Biochemist: This site on ribonuclease HI from Bacillales mixes greasy strand side chains with polar and charged groups and exposed backbone. How does a small helical binder cover the first kind while finding hydrogen bonds for the rest?

The target is: MTAGQVVHVYVDAACNGDPGTCGYGLFMKHPNGQIERKKELSQLTHIHEAEFTALYEGLKWAKRFGYHQGRFFTDSQLVYDAVNKGTVKRSRYKPFLHDILLVSADYTLFIVDWLPTRANKEADRLAKKSLL

The starting minibinder is: QEEERYLARELYRIAADFAQQEAEIEDIIRRAEELLKRLEKRKGDKSAQYKRYYRNILALLEIYRRRLERERQ

Structural biologist: Nothing here is measured in a lab; structures and outcomes alike are computed predictions. On the binder's first helix, Leu11 rests against target Leu109 and Ile111, and Tyr12 against target Val6, His8 and Arg71. Its third helix hydrogen-bonds with target Asn84, Lys85, Thr108 and Phe110. Each round makes a substitution in the best binder so far, which we call the baseline.

Biochemist: Leu60, on the third helix, grazes target Gln69 and Thr108. Tell me whether Leu60Phe affects binding.

Structural biologist: It seems to: predicted binding weakens sharply, and the variant cannot be placed reliably on the target. A rigid aromatic ring may not fit where the smaller leucine does. Leucine stays.

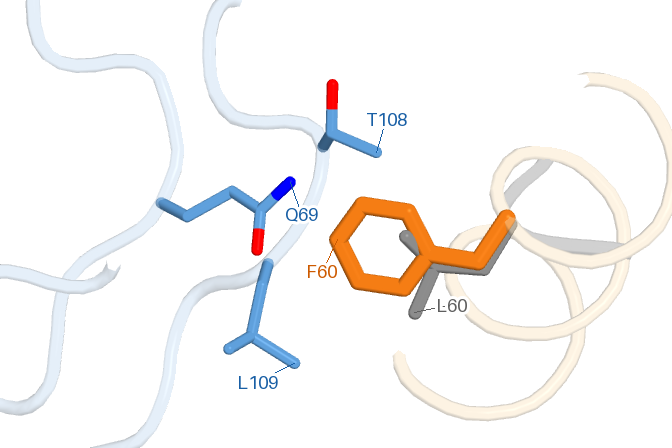
Leu60Phe laid onto the baseline pose, with the old side chain gray, the new one orange, and target Gln69, Thr108 and Leu109 blue. Here and below, any dashes link polar atoms that lie close in one sampled model; the discussion ignores those that don't recur across predictions.

Biochemist: Arg52, on the same helix, hydrogen-bonds to target Asn84 and the backbone of Phe110, and also leans against Phe110. Rate Arg52Lys.

Structural biologist: Very harmful, the prediction says, with no trustworthy bound arrangement. Lysine keeps the charge, so the likely loss is arginine's reach and its flat guanidinium group, which can donate hydrogen bonds in several directions.

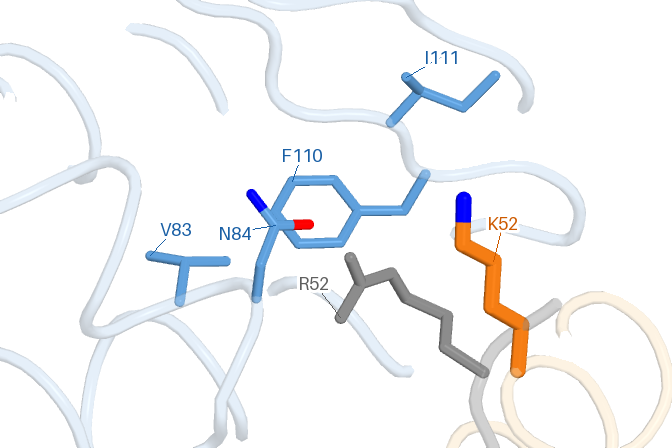
Arg52Lys with target Val83, Asn84, Phe110 and Ile111.

Biochemist: Ala15, on the first helix, just brushes target Val6, Gln69 and Leu109. Does Ala15Tyr leave binding better or worse than the baseline?

Structural biologist: Far worse, as modelled, and the docking becomes uncertain. Light contact need not mean spare room: the methyl group may sit in a gap too narrow for a ring.

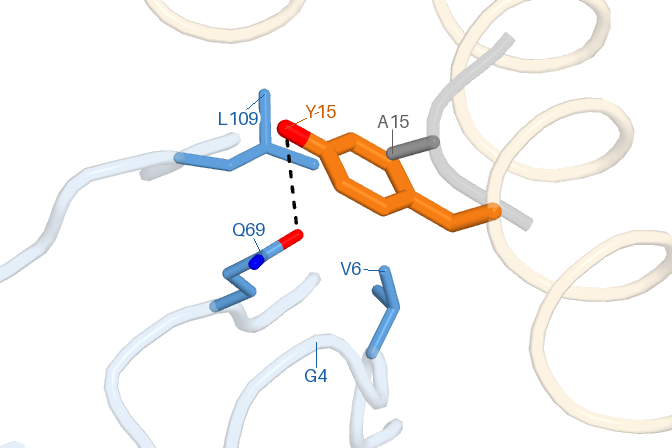
Ala15Tyr with target Gly4, Val6, Gln69 and Leu109.

Biochemist: Does Ala15Met, a flexible chain facing those same neighbours, affect binding?

Structural biologist: It seems to: computed binding falls steeply, again without a settled placement. Methionine can bend where tyrosine cannot, so their shared result suggests that bulk itself is the trouble. Alanine stays.

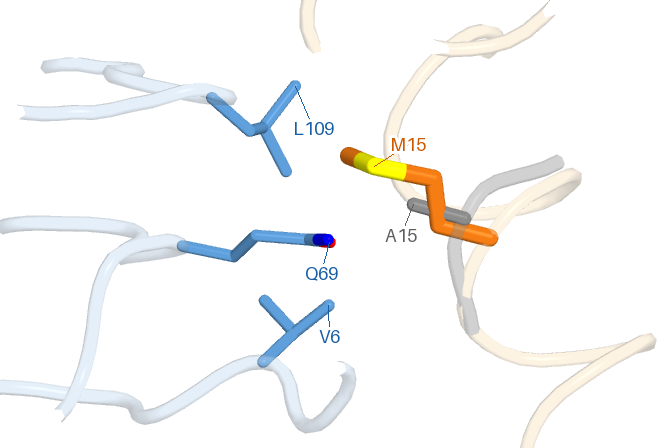
Ala15Met laid onto the baseline pose, with target Val6, Gln69 and Leu109.

Biochemist: Leu11 sits against target Leu109 and Ile111. How do you rate Leu11Phe?

Structural biologist: Most likely very harmful to binding, and the predicted complex is too uncertain to read contacts from. Both residues are hydrophobic, so I infer that shape matters, with leucine nesting better among the target's branched side chains.

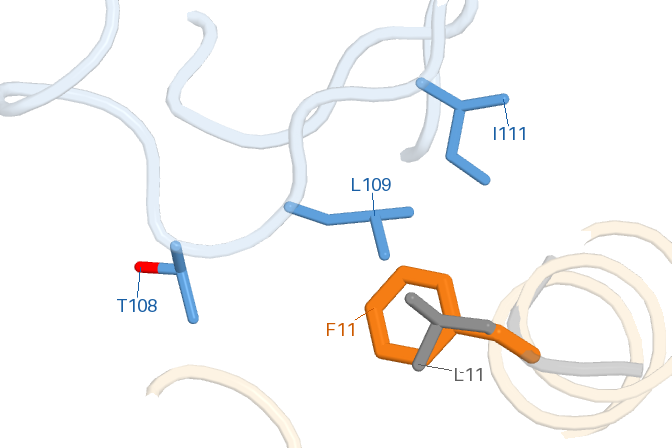
Leu11Phe laid onto the baseline pose, with target Thr108, Leu109 and Ile111.

Biochemist: Further along the first helix, Ala19 skims the target loop at Gly4 and Gln5. Is Ala19Leu better or worse?

Structural biologist: Much worse in the prediction, with no dependable position for the binder. The helix may pass too close to that loop to accommodate leucine.

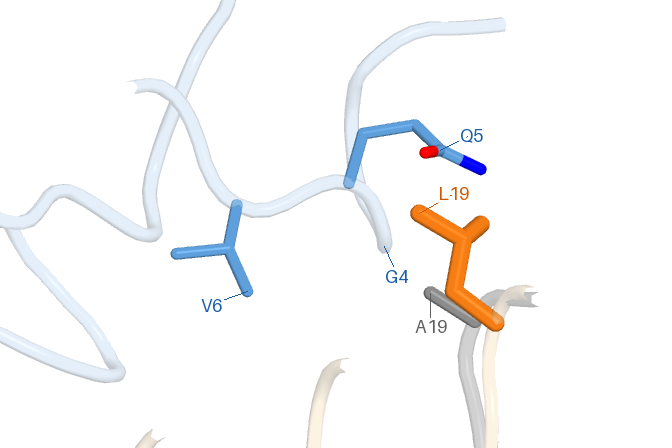
Ala19Leu laid onto the baseline pose, with target Gly4, Gln5 and Val6.

Biochemist: Gln49, on the third helix, lies against target Asn84, and their backbones share a hydrogen bond. Tell me whether Gln49Lys affects binding.

Structural biologist: It seems to: binding is expected to weaken greatly, and no clear docking emerges. Lysine has the same backbone, so perhaps its long, charged side chain disturbs the close approach that bond needs.

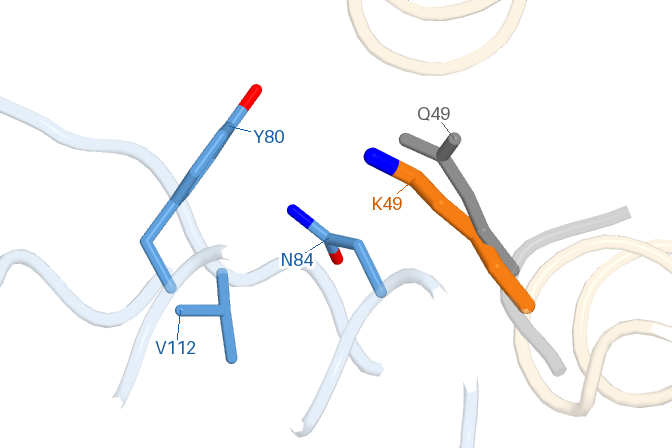
Gln49Lys with target Tyr80, Asn84 and Val112.

Biochemist: Return to Arg52, which bridges target Asn84 and Phe110, and rate Arg52Ala.

Structural biologist: Severely harmful, by prediction, leaving the binder's placement in doubt. A methyl group can supply neither the side-chain hydrogen bonds nor much packing, which probably explains the loss.

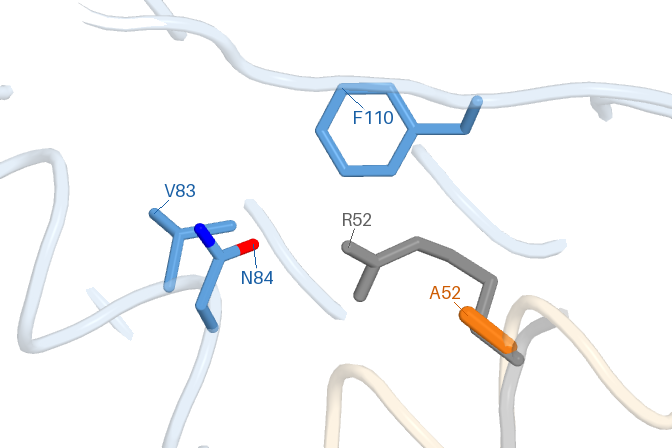
Arg52Ala laid onto the baseline pose, with target Val83, Asn84 and Phe110.

Biochemist: Gln49Asn keeps the amide of the residue beside target Asn84 but shortens it by a carbon. Better or worse?

Structural biologist: Far worse, as computed, with no reliable contacts to inspect. Asparagine is a poorer helix former, and its amide can compete for backbone hydrogen bonds, so it may distort this stretch of the binder.

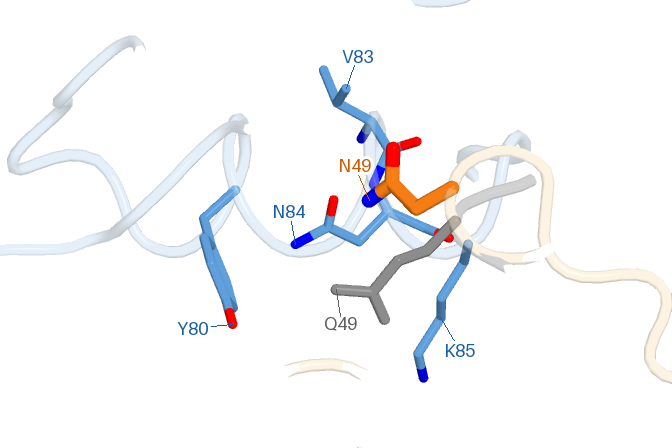
Gln49Asn laid onto the baseline pose, with target Tyr80, Val83, Asn84 and Lys85.

Biochemist: Lys46, in the loop before the third helix, has only glancing contact with target Lys85. Does Lys46Gln affect binding?

Structural biologist: It seems to: predicted binding drops heavily, and the complex is poorly defined. So faint a contact doesn't explain that. The starting design remains the baseline.

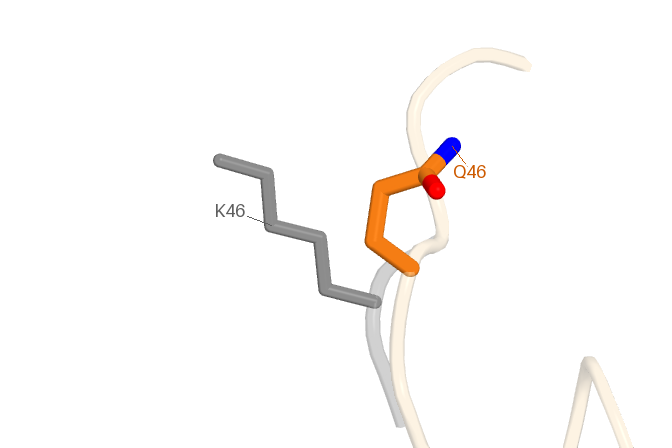
Lys46Gln laid onto the baseline pose, with no target residue close enough to draw.

Biochemist: Arg9, on the first helix, has no consistent contact with the target. Rate Arg9Asn.

Structural biologist: Beneficial, most likely: predicted binding improves. Asn9 gains a hydrogen bond to target Arg71. A neutral amide can accept a bond from that guanidinium, whereas another arginine would tend to repel it, so both effects may help. Arg9Asn enters the baseline.

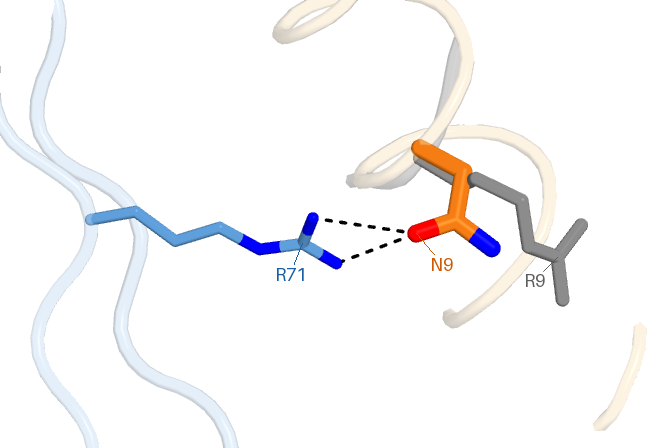
Arg9Asn with target Arg71.

Biochemist: Asn56, on the third helix, hydrogen-bonds to the backbone of target Thr108 and Phe110 in this baseline and touches Leu109. Is Asn56Thr better or worse?

Structural biologist: Better, as modelled. Thr56 keeps the bond to target Thr108 and the contact with Leu109, but loses the bond to Phe110, and binder Leu11 loses contact with target Ile111. Those losses hardly explain a gain, though threonine's hydroxyl and methyl may suit a spot where backbone adjoins a greasy side chain. Asn56Thr is carried forward with Arg9Asn.

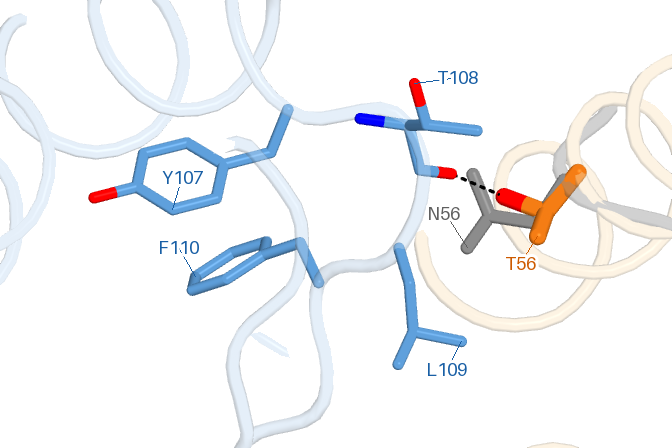
Asn56Thr with target Tyr107, Thr108, Leu109 and Phe110.

Biochemist: Ser47, in the binder's loop, lightly touches target Asn84 and Lys85. Tell me whether Ser47Tyr affects binding.

Structural biologist: It seems to: computed binding is far weaker, with no convincing placement. A large ring may crowd the place where the two backbones meet, or upset the turn into the helix. Serine stays.

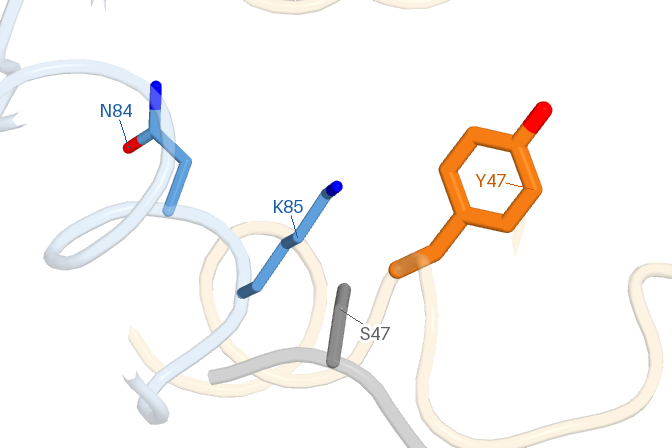
Ser47Tyr laid onto the baseline pose, with target Asn84 and Lys85.

Biochemist: Phe18, on the first helix, makes no lasting target contact. How does Phe18Tyr rate?

Structural biologist: Neutral, most likely, with predicted binding about the same. Tyrosine finds no steady partner either, so its added hydroxyl presumably contributes little. The baseline keeps phenylalanine.

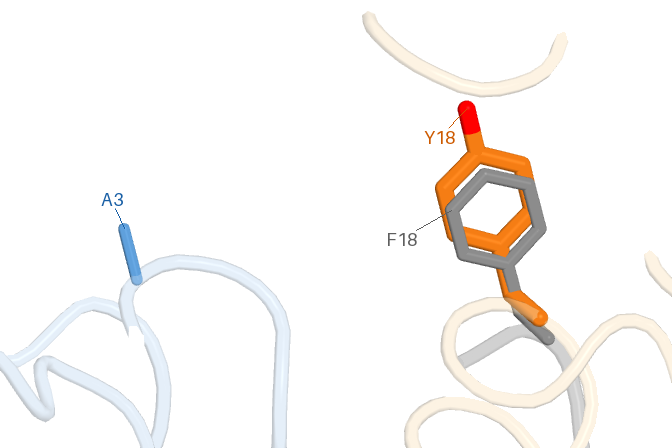
Phe18Tyr with target Ala3.

Biochemist: Gln49 still has its packing and backbone bond with target Asn84. Does Gln49Ala leave binding better or worse?

Structural biologist: Better, the prediction says. Ala49 keeps both interactions, while binder Ala8 now settles against target Ile111 and binder Leu60 against target Thr108. The glutamine amide appears dispensable. Alanine is small and favors a helix, so it may allow closer seating without lysine's length and charge or asparagine's backbone preferences, although those two belong to an earlier baseline. Gln49Ala is kept.

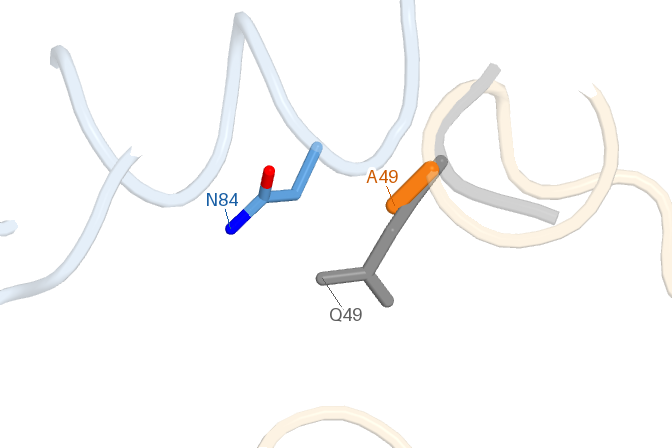
Gln49Ala with target Asn84.

Biochemist: With Leu60 now resting on target Thr108, does Leu60Phe affect binding in this baseline?

Structural biologist: It seems to: modelled binding weakens greatly. The binder shifts on the target, and Phe60 holds no steady contact. That supports the idea that the ring cannot be accommodated in leucine's place, so leucine stays.

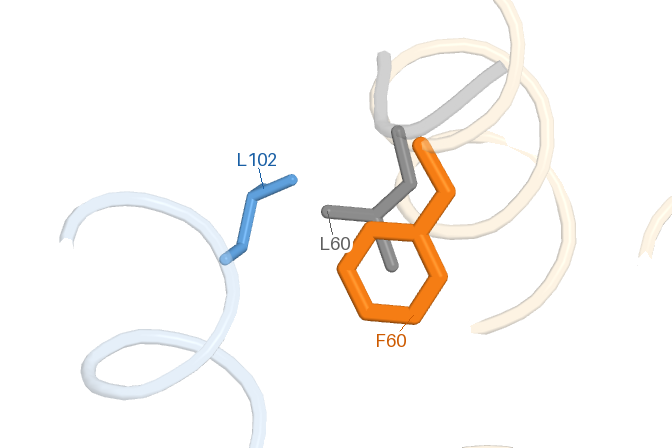
Leu60Phe with the old binder laid onto the new pose, showing target Leu102.

Biochemist: Rate Arg52Leu, which puts a purely hydrophobic side chain where arginine bonds to target Asn84 and Phe110.

Structural biologist: Very harmful to predicted binding. Leu52 still lies against target Phe110, but the hydrogen bonds vanish, and binder Thr56 also loses its bond to the backbone of target Thr108. Taken with lysine and alanine, this suggests that neither charge nor packing alone replaces arginine's bridge.

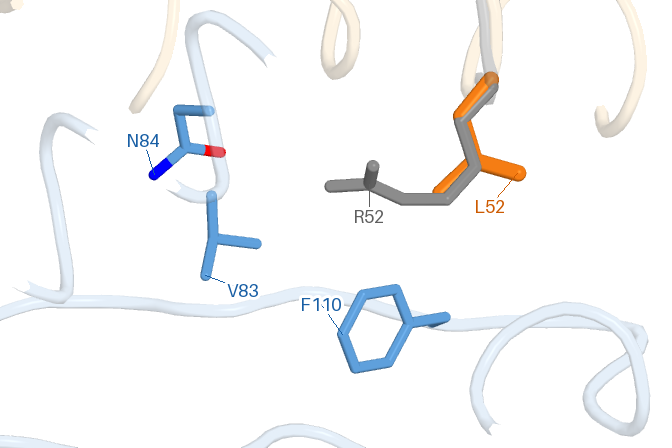
Arg52Leu with target Val83, Asn84 and Phe110.

Biochemist: Ala16, on the first helix, only just reaches target Val6. Is Ala16Val better or worse?

Structural biologist: Neither; computed binding looks about equal. Val16 does pack against target Val6, but that small gain may be offset by valine's poorer fit to a helix. Alanine stays.

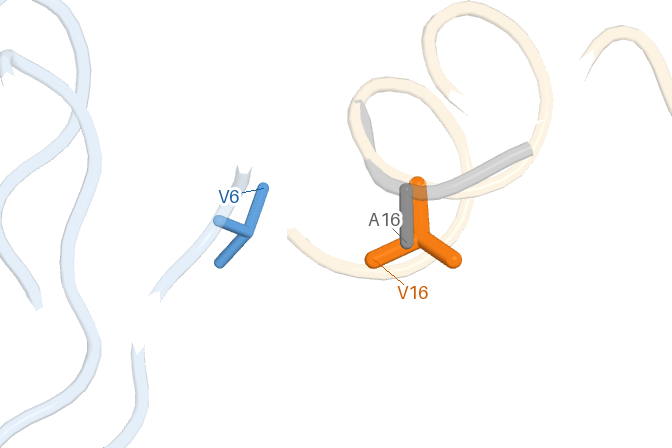
Ala16Val with target Val6.

Biochemist: Glu40, on the second helix, has no regular contact with the target. Tell me whether Glu40Lys affects binding.

Structural biologist: It doesn't appear to in the prediction. Lys40 makes no steady contact either, so the charge reversal is probably too remote to matter. It is not carried forward.

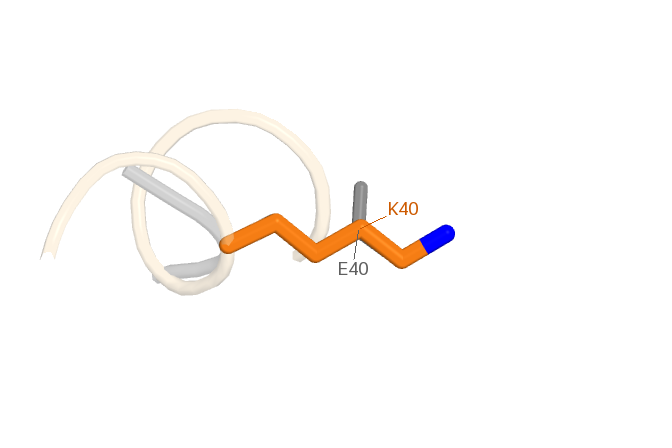
Glu40Lys, with no target residue close enough to draw.

Biochemist: Which design comes out best overall?

Structural biologist: The one carrying Arg9Asn/Gln49Ala/Asn56Thr. It is predicted to bind far better than the starting design, and its interface is modelled with confidence.

Its sequence is: QEEERYLANELYRIAADFAQQEAEIEDIIRRAEELLKRLEKRKGDKSAAYKRYYRTILALLEIYRRRLERERQ

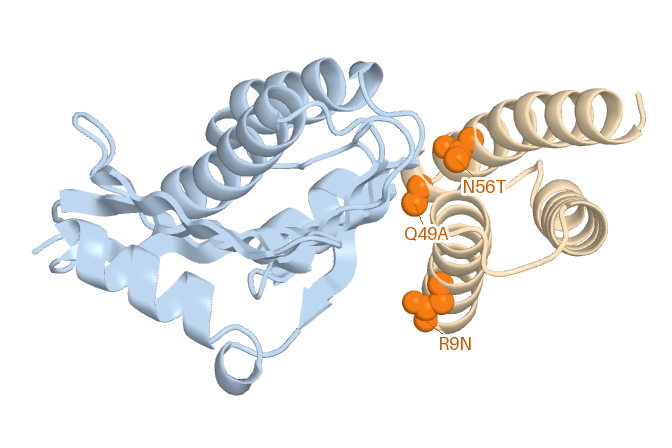
The whole final complex, with the target pale blue, the binder pale orange, and the Arg9Asn/Gln49Ala/Asn56Thr side chains as orange spheres.

Biochemist: So what does this target want from a binder?

Structural biologist: The predictions favor a third helix that meets the target's backbone closely. Binder position 52 calls for arginine, bridging target Asn84 and the backbone of Phe110. Binder Ala48 and Ala49 bond backbone to backbone with the target's Asn84 and Lys85 stretch, and a small, helix-friendly residue does best at 49. Threonine is preferred to asparagine at 56, bonding to target Thr108 while touching Leu109. Binder Tyr53 and Leu60 add packing against target Ile111 and Thr108, respectively.

On the first helix, they favor modest aliphatic side chains over the greasy strand: binder Ala8 on target Ile111, and binder Leu11 on target Leu109. Binder Tyr12 covers target Val6, His8 and Arg71 and hydrogen-bonds to His8, while binder Ala19 rests on target Gln5. At binder position 9, a neutral hydrogen-bonding partner for target Arg71 is favored over a like charge. The roles of binder positions 8, 12, 48 and 53 rest on modelled contacts alone, since no round varies them.

The predictions argue against added bulk at binder positions 15, 19 and 47, phenylalanine at 11 or 60, lysine or asparagine at 49, and replacing Arg52. They also disfavor glutamine at 46, for no evident reason. The substitutions at 16, 18 and 40 make little difference. On this surface, a side chain that hardly touches the target is often best left at the size it is.